# Reading Substitutions in a Minibinder for YloU

A loop tryptophan, met by side chains from two binder helices, is the landmark of this site on the alkaline shock family protein YloU from Pseudonocardiaceae. Nothing here is measured: every structure and every effect on binding is a computed prediction.

Target sequence: MSSQEIVEKLLAALREVPGLRAATPVIAPTSPWVPWDWDALAVDLGAQVVEVRVVATALPLPPLLDKATVMLSEVLRQHGFEAATLRIVVTDLDAAALRDETGTTPSGT

Starting 94-residue minibinder: SSRIDIFKKMLPFFKEHFERRQNGYAEEGNSAASAIMYLLAMGVEGLQKAADEVEKDLKSGKISKKEADKELDGLVSILKLFLSISDAVKDAAN

A model of the two together, with the target as the first chain:
């Protein structure tokens, strides 16, 4: 199985974790003329380290990261990357993550 | 927002991508893969300069928007080649 196919499976697994998304460039185009999967730039597939960079759109983080770890590790195990260290990097919090999901402030703003 | 403007904004992200992989392969002791990633990042700098020339020619009226888009298609093809090389290195390293 090609590295590109493994990356695609990692991204598919990440999409099953509501509250996390691939860390894509803020100006990433959604135009049909752009021939690249921008989300793939958030994944570095290496033999010793697999890094997946994410933006959190919900809180709290620990359960989201636990779920992402389970989902992504299973993909790695299925494709022979079980010896690699999985590194999940939270690069940013989306404004949606800051609305009342972590707080005791019911009014919201 | 012309296609050349969008392309120029994309290139730093591809350069950063190749630079991150360069560093990752160096950490793994894979100096050959790391060197290839370095060359791809330098190739993106070449694409940045070529894109600047297309933009300059467009703004001065030397070429039309249609001609600029055609030159850009060539630059996009080169970037696709860089990505294909990157994928082949990834497959060989894994």
């Amino acid at each position: 199985m090609s590295s590109q196919e493994i990356v695609e499976k990692l991204l598919a697994a990440l999409r099953e974790v509501p509250g996390l998304r691939a860390a894509t460039p803020v100006i990433a185009p959604t135009s049909p003329w752009v021939p690249w999967d921008w989300d793939a730039l958030a994944v570095d597939l290496g033999a010793q380290v697999v890094e997946v960079r994410v933006v959190a759109t919900a809180l709290p983080l620990p359960p989201l990261l636990d779920k992402a770890t389970v989902m992504l590790s299973e993909v790695l195990r299925q494709h022979g990357f079980e010896a690699a260290t999985l590194r999940i990097v939270v690069t940013d919090l989306d404004a949606a993550a800051l609305r009342d999901e972590t707080g005791t402030t019911p009014s919201g703003t | 927002s012309s296609r050349i403007d969008i392309f120029k904004k994309m290139l730093p992200f591809f350069k950063e991508h190749f630079e991150r992989r360069q560093n990752g392969y160096a950490e793994e002791g894979n100096s050959a893969a790391s060197a290839i990633m370095y060359l791809l990042a330098m190739g993106v700098e070449g694409l940045q300069k070529a894109a600047d020339e297309v933009e300059k020619d467009l703004k001065s009226g030397k070429i039309s928007k249609k001609e600029a888009d055609k030159e850009l298609d060539g630059l996009v093809s080169i970037l696709k080649l860089f990505l294909s090389i990157s994928d082949a290195v990834k497959d060989a390293a894994n």

Initially, binder helices 1 and 3 surround that residue, target Trp36, and also touch target Trp33 and Trp38. Each step makes two substitutions in the template, the best binder so far.

## Step 1: lysine 80 to methionine, aspartate 91 to leucine

Problem: What is the predicted effect of these substitutions on binding?

Solution: Negative, so the starting design remains the template. In helix 3, Lys80 rests against target Pro35, and Asp91 hydrogen-bonds to the side chain and backbone of target Ser3. Leucine's side chain cannot make those bonds, a plausible cost, but the variant has no reliable placement to inspect.

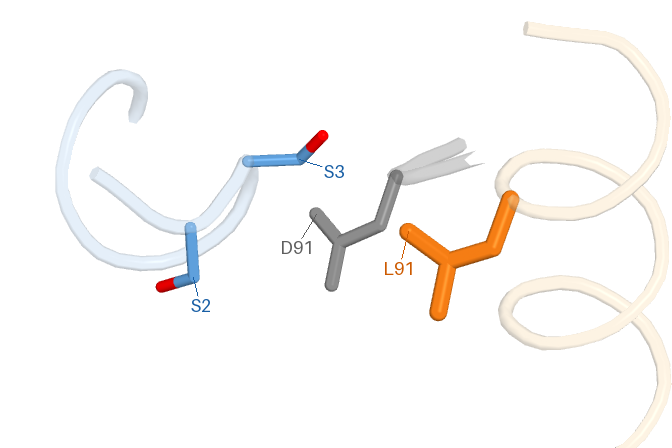
Aspartate 91 to leucine beside target Ser2 and Ser3, with the old side chain gray, the new orange and target residues blue. These views use one predicted model apiece and draw its polar contacts as dashes; the description keeps to bonds found in a majority of the models.

## Step 2: leucine 72 to alanine, valine 76 to leucine

Problem: Could you say whether the binder is predicted to attach better after this pair?

Solution: Yes, far better, and this becomes the template. Both helix 3 positions keep their partners: target Trp33 for position 72, Trp33 and Trp36 for 76. Binder Met10 gains target Pro29 and Val34, and binder Phe13 gains target Leu41, although binder Arg20 loses its hydrogen bond to that residue's backbone. Redistributing bulk may seat the loop more snugly.

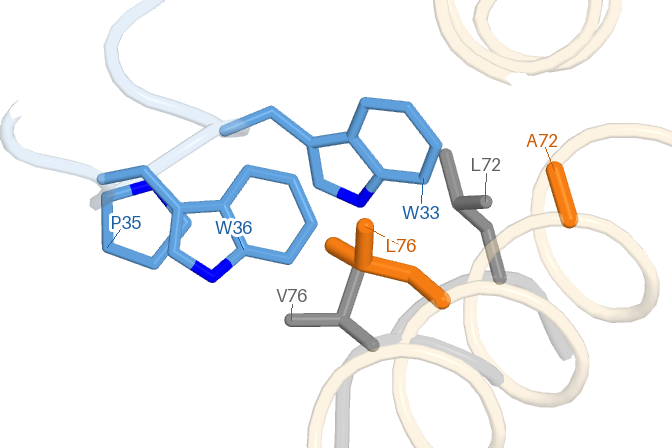
Valine 76 to leucine and leucine 72 to alanine, with target Trp33, Pro35 and Trp36.

## Step 3: aspartate 73 to glutamate, leucine 79 to arginine

Problem: True or false: these substitutions weaken predicted binding.

Solution: True, greatly, and the template stands. Binder Asp73 hydrogen-bonds to target Trp33, and binder Leu79 lies against target Trp36. The variant cannot be placed confidently. Glutamate may overshoot the bond, while arginine would bring charge into a nonpolar cluster.

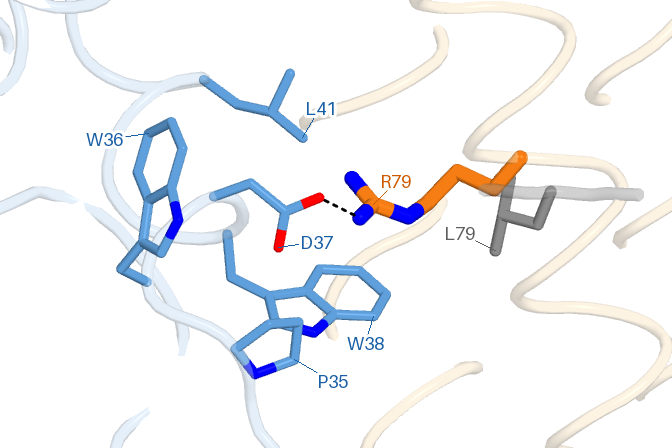
Leucine 79 to arginine near target Trp36, Trp38 and Leu41.

## Step 4: alanine 72 to leucine, leucine 83 to valine

Problem: True or false: this pair would boost predicted affinity.

Solution: False; it goes down, and neither is kept. Binder positions 72 and 83 still touch target Trp33 and Trp36 respectively, so the contacts leave the decline unexplained. Leucine may crowd the first ring, or shorter valine may cover the second less well.

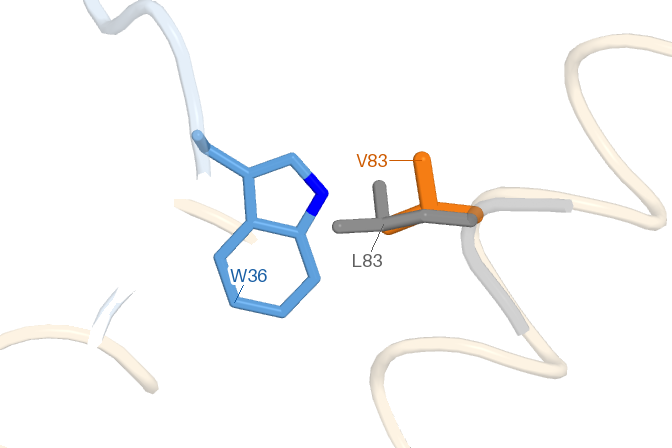
Leucine 83 to valine beside target Trp36.

## Step 5: arginine 3 to lysine, isoleucine 6 to leucine

Problem: What is the effect on modelled binding?

Solution: Positive, and both enter the template. In helix 1, position 3 still meets target Trp33, and position 6 still meets target Pro29 and Trp33. Unchanged partners offer no explanation, though leucine generally suits a helix better than isoleucine, which branches next to the backbone.

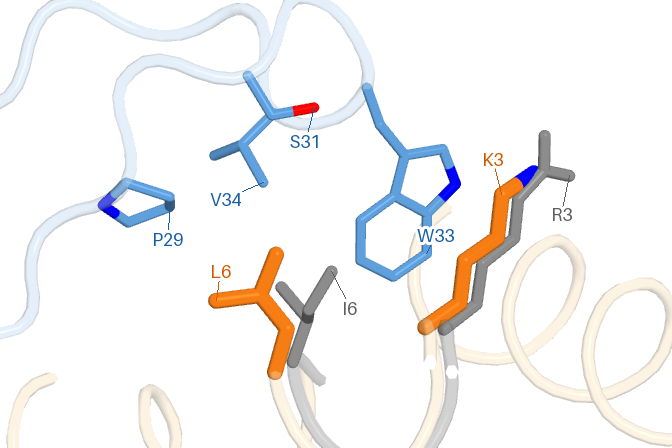
Isoleucine 6 to leucine and arginine 3 to lysine, near target Pro29 and Trp33.

## Step 6: methionine 10 to tyrosine, asparagine 94 to phenylalanine

Problem: Is the binder now expected to attach better?

Solution: No, far less well, so both are dropped. Binder Met10 fits among target Pro29, Val34, Trp36 and Trp38; rigid tyrosine trades Val34 and Trp36 for Pro25 and Ile27. At the binder's tip, phenylalanine still touches target Phe81 but forfeits asparagine's hydrogen bonds to target Ser3 and the Leu45 and Ala47 backbone. Either loss could matter.

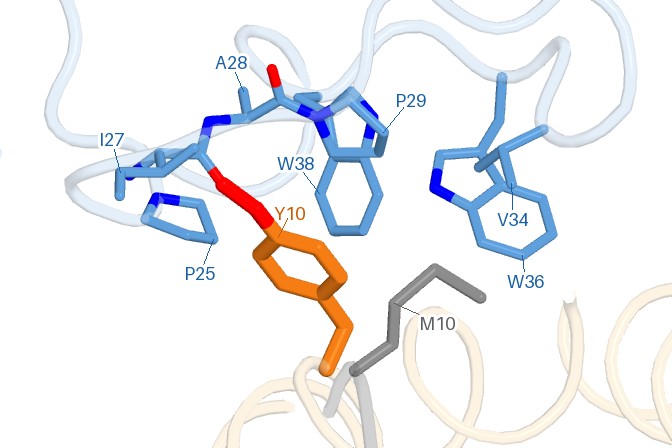
Methionine 10 to tyrosine among target Pro25, Ile27, Pro29, Val34, Trp36 and Trp38.

## Step 7: lysine 3 to isoleucine, glutamate 28 to asparagine

Problem: True or false: these changes make a weaker binder in the prediction.

Solution: True, much weaker; the template stays. Binder Lys3 leans on target Trp33, while binder Glu28 hydrogen-bonds to the backbone of target Gln48. Both replacements are shorter and may fail to reach, but the variant's position is too uncertain to tell.

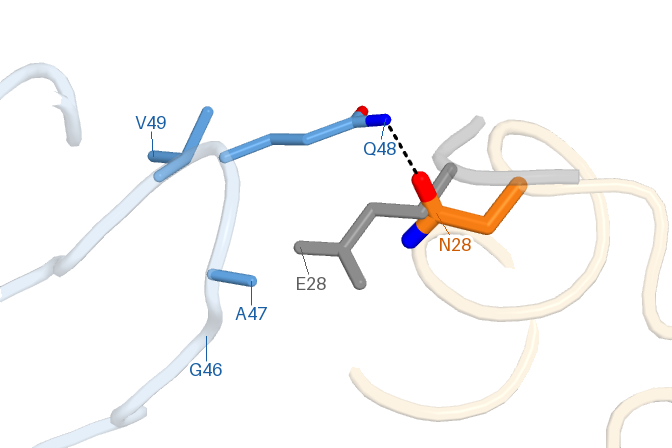
Glutamate 28 to asparagine near target Ala47 and Gln48.

## Step 8: alanine 72 to methionine, aspartate 91 to tyrosine

Problem: True or false: these substitutions raise computed affinity.

Solution: False; it falls sharply, and neither carries forward. Binder Met72 still touches target Trp33, but Tyr91 finds no stable partner, giving up both hydrogen bonds to target Ser3. Binder Glu28 and Asn94 also lose bonds to the target backbone, suggesting that this polar patch loosens.

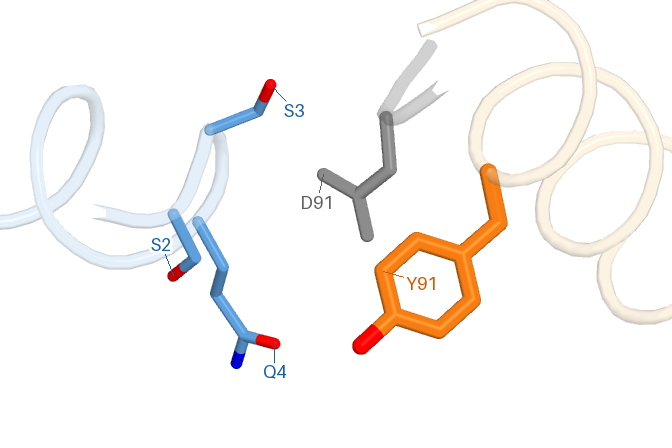
Aspartate 91 to tyrosine beside target Ser2, Ser3 and Gln4.

## Step 9: phenylalanine 14 to tyrosine, arginine 20 to tryptophan

Problem: Which word describes the predicted effect on binding?

Solution: Negative, strongly so, leaving the template unchanged. Binder Phe14 nestles among target Trp36, Trp38 and Leu41, and binder Arg20 forms a salt bridge with target Asp44. No dependable arrangement emerges for the variant. Burying a hydroxyl could be costly, as could removing the charge.

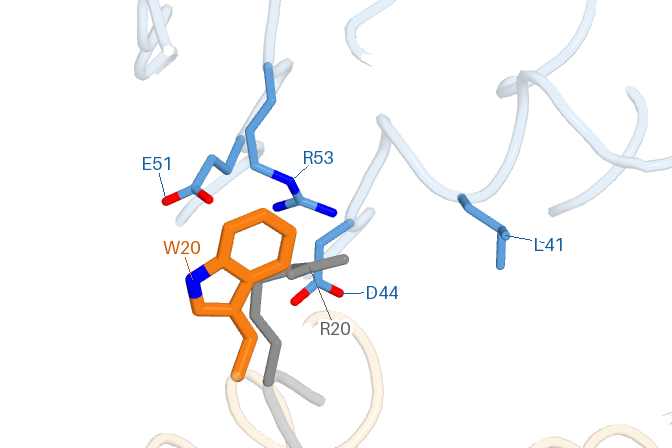
Arginine 20 to tryptophan near target Leu41, Asp44, Glu51 and Arg53.

## Step 10: phenylalanine 7 to isoleucine, arginine 21 to lysine

Problem: Could you say whether the modelled binder attaches better afterward?

Solution: No, much less well; both are discarded. Binder Phe7 presses against target Trp33, which isoleucine only grazes, and binder Met10 loses target Trp36. Position 21 merely brushes target Asp44 either way. The missing ring seems the likelier cause, though it is not tested alone.

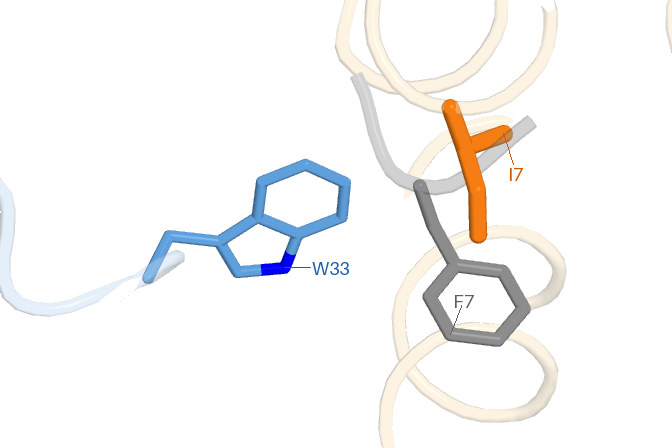
Phenylalanine 7 to isoleucine beside target Trp33.

## Step 11: leucine 6 to phenylalanine, leucine 83 to alanine

Problem: True or false: this pair weakens expected binding.

Solution: True, by a wide margin, so the template holds. Binder Leu6 contacts target Pro29 and Trp33, and binder Leu83 covers target Trp36. Phenylalanine might crowd one spot while alanine leaves a gap at the other, although the variant gives no trustworthy complex.

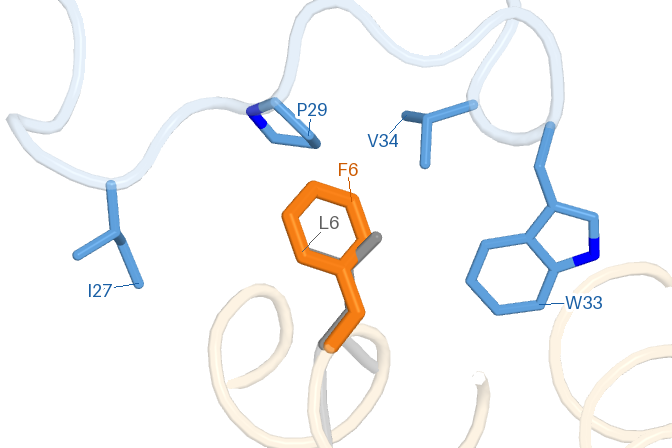
Leucine 6 to phenylalanine near target Pro29 and Trp33, with the variant laid onto the earlier design's pose.

## Step 12: leucine 76 to isoleucine, leucine 83 to tyrosine

Problem: True or false: these changes would boost modelled affinity.

Solution: False; it drops steeply, and both leucines stay. Both replacements lose target Trp36: Ile76 keeps only target Trp33, and Tyr83 turns to target Leu41. Binder Phe7, Met10 and Phe13 each lose a partner too. Shape appears to matter here as well as hydrophobicity.

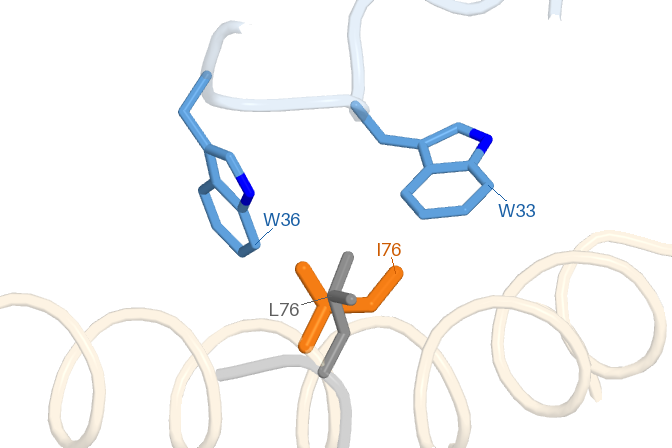
Leucine 76 to isoleucine with target Trp33 and Trp36.

## Step 13: lysine 3 to phenylalanine, alanine 72 to isoleucine

Problem: What is the computed effect on binding?

Solution: Negative, and heavily; neither is retained. Binder Phe3 still meets target Trp33, but Ile72 makes no lasting contact, and neighbouring Asp73 loses its hydrogen bond to that tryptophan. Together with steps 4 and 8, this suggests little spare room at position 72.

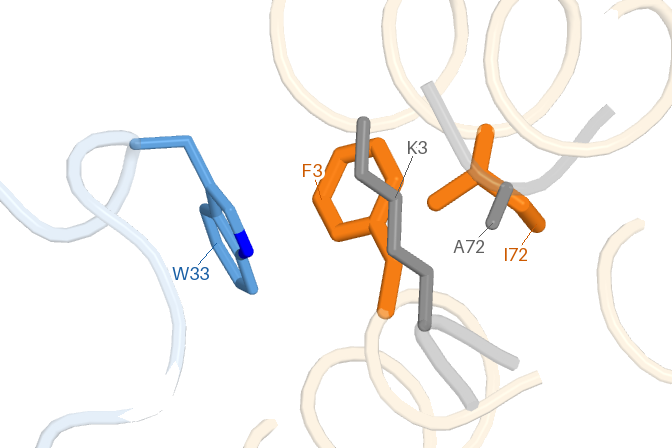
Lysine 3 to phenylalanine and alanine 72 to isoleucine around target Trp33.

## Step 14: lysine 9 to isoleucine, arginine 20 to tyrosine

Problem: Is the binder predicted to attach better than before?

Solution: No, less well, and the template remains. Binder position 9 skims target Ile27 either way. Tyr20 keeps target Arg53 and adds Val89 and Thr91, but surrenders the salt bridge to target Asp44. Binder Arg21 takes up that bridge, while Glu28 loses target Gln48. The new contacts apparently do not repay the losses.

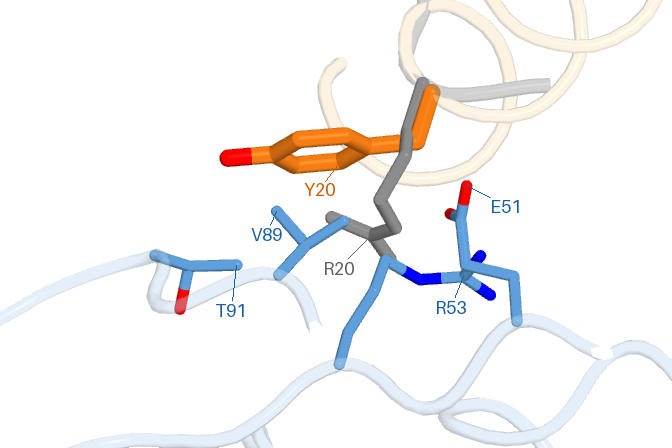
Arginine 20 to tyrosine near target Arg53, Val89 and Thr91, with the old binder laid onto the new pose.

## Step 15: methionine 10 to proline, glutamate 28 to glutamine

Problem: True or false: these substitutions make predicted binding weaker.

Solution: True, far weaker, and both are set aside. The binder shifts: position 10 loses target Pro29, Val34 and Trp36 while gaining Pro25 and Ile27, and Gln28 holds no consistent contact. Binder Leu76 and Leu79 also leave target Trp36. Proline lacks a backbone amide hydrogen and probably distorts helix 1.

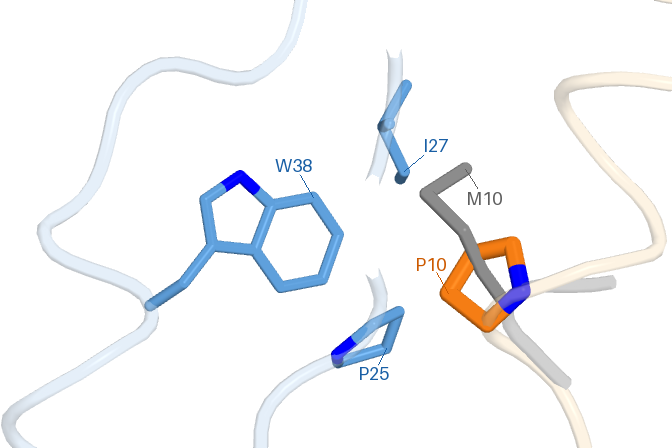
Methionine 10 to proline near target Pro25, Ile27 and Trp38, with the old binder laid onto the new pose.

## Step 16: phenylalanine 14 to glutamine, leucine 79 to valine

Problem: True or false: this pair lifts expected affinity.

Solution: False; it plunges, so the template is unchanged. Both original side chains touch target Trp36, from different helices. Polar glutamine and smaller valine would offer it less nonpolar surface, an inference only, since the variant's placement is unresolved.

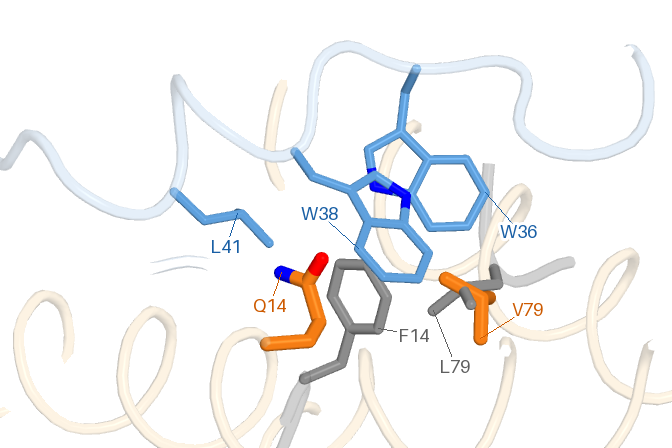
Phenylalanine 14 to glutamine and leucine 79 to valine, with target Trp36, Trp38 and Leu41.

## Step 17: phenylalanine 14 to tryptophan, lysine 90 to serine

Problem: What verdict sums up the predicted effect on binding?

Solution: Negative; neither is adopted. Binder Trp14 keeps target Trp36, Trp38 and Leu41, but neighbouring Phe13 loses Leu41, perhaps through crowding, even as binder Arg20 regains its backbone bond there. Ser90 scarcely reaches target Ser3, which lysine rests against.

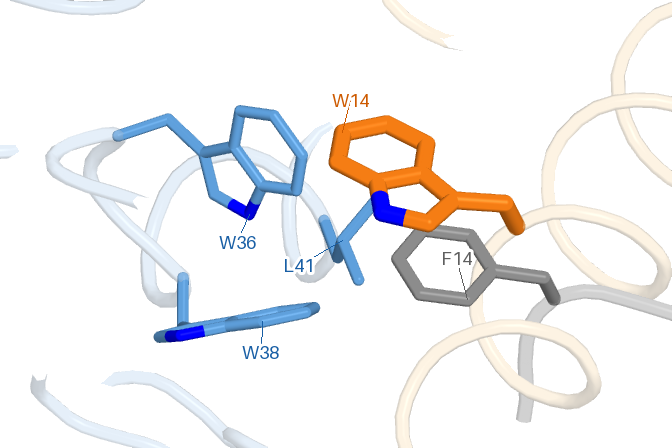
Phenylalanine 14 to tryptophan among target Trp36, Trp38 and Leu41.

## Step 18: lysine 3 to arginine, lysine 90 to isoleucine

Problem: Could you say whether predicted attachment is better after these changes?

Solution: Yes, it is better, and this becomes the template. The restored Arg3 still lies on target Trp33, while Ile90 only brushes target Ser3 and Leu45. The benefit may be indirect: binder Arg21 gains a salt bridge to target Asp44, and binder Asp87 a hydrogen bond to target Gln4.

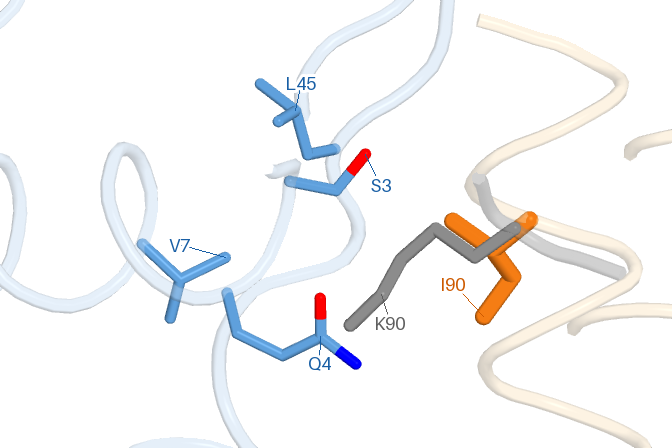
Lysine 90 to isoleucine near target Ser3, Gln4, Val7 and Leu45.

## Step 19: histidine 17 to glutamine, leucine 83 to valine

Problem: True or false: this pair weakens modelled binding.

Solution: True, severely, and neither is kept. Binder His17 only lightly touches target Leu41 and Asp44, while Leu83 meets target Trp36. The variant cannot be reliably positioned. Val83 accompanies a milder decline in step 4, so histidine may matter more than its contacts suggest, though the templates and accompanying substitutions differ.

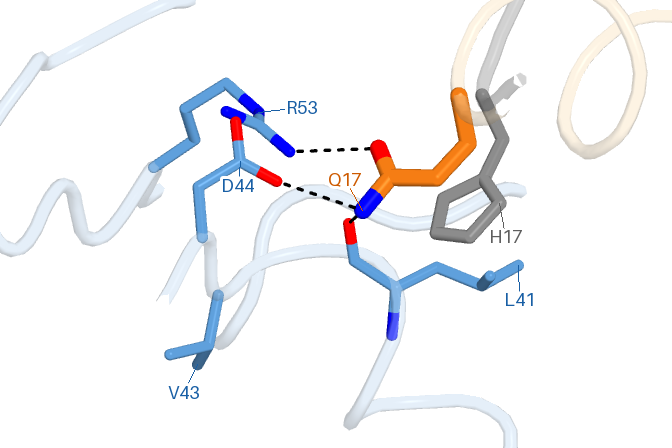
Histidine 17 to glutamine near target Leu41, Val43, Asp44 and Arg53.

## What this target wants from a binder

The best design comes from step 18 and is predicted to bind far better than the start. It carries isoleucine 6 to leucine, leucine 72 to alanine, valine 76 to leucine and lysine 90 to isoleucine.

Final sequence: SSRIDLFKKMLPFFKEHFERRQNGYAEEGNSAASAIMYLLAMGVEGLQKAADEVEKDLKSGKISKKEADKEADGLLSILKLFLSISDAVIDAAN

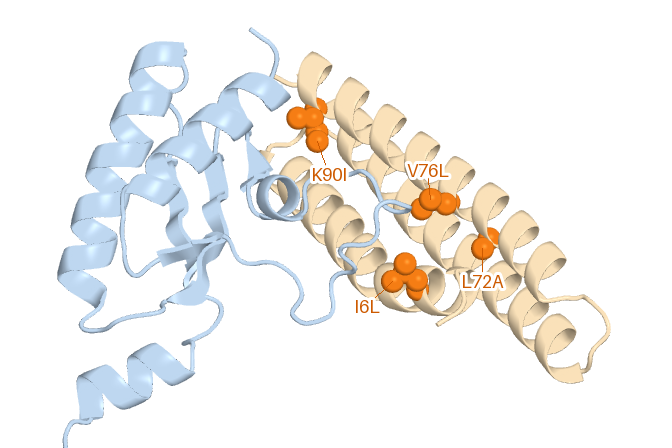
The final complex, with the target pale blue, the binder pale orange and side chains that differ from the start as orange spheres.

Because substitutions come in pairs, single-position preferences are inferences. The predictions favor a closely fitted nonpolar cradle for target Trp36 and Trp38: flexible Met10, aromatic Phe13 and Phe14, and leucines at binder positions 76, 79 and 83. Around target Trp33, they favor arginine or lysine at binder position 3, with Leu6, Phe7, a small Ala72 and hydrogen-bonding Asp73.

Elsewhere, they favor polar partners: binder Arg20 and Arg21 for target Asp44, Glu28 for target Gln48, Asp87 for target Gln4, and Asp91 and Asn94 for target Ser3 and nearby backbone. Isoleucine is accommodated at binder position 90.

The predictions argue against adding bulk at 72, reshaping the cradle's leucines, putting charge, polar groups or proline into the cradle, and exchanging hydrogen-bonding side chains for large hydrophobic ones.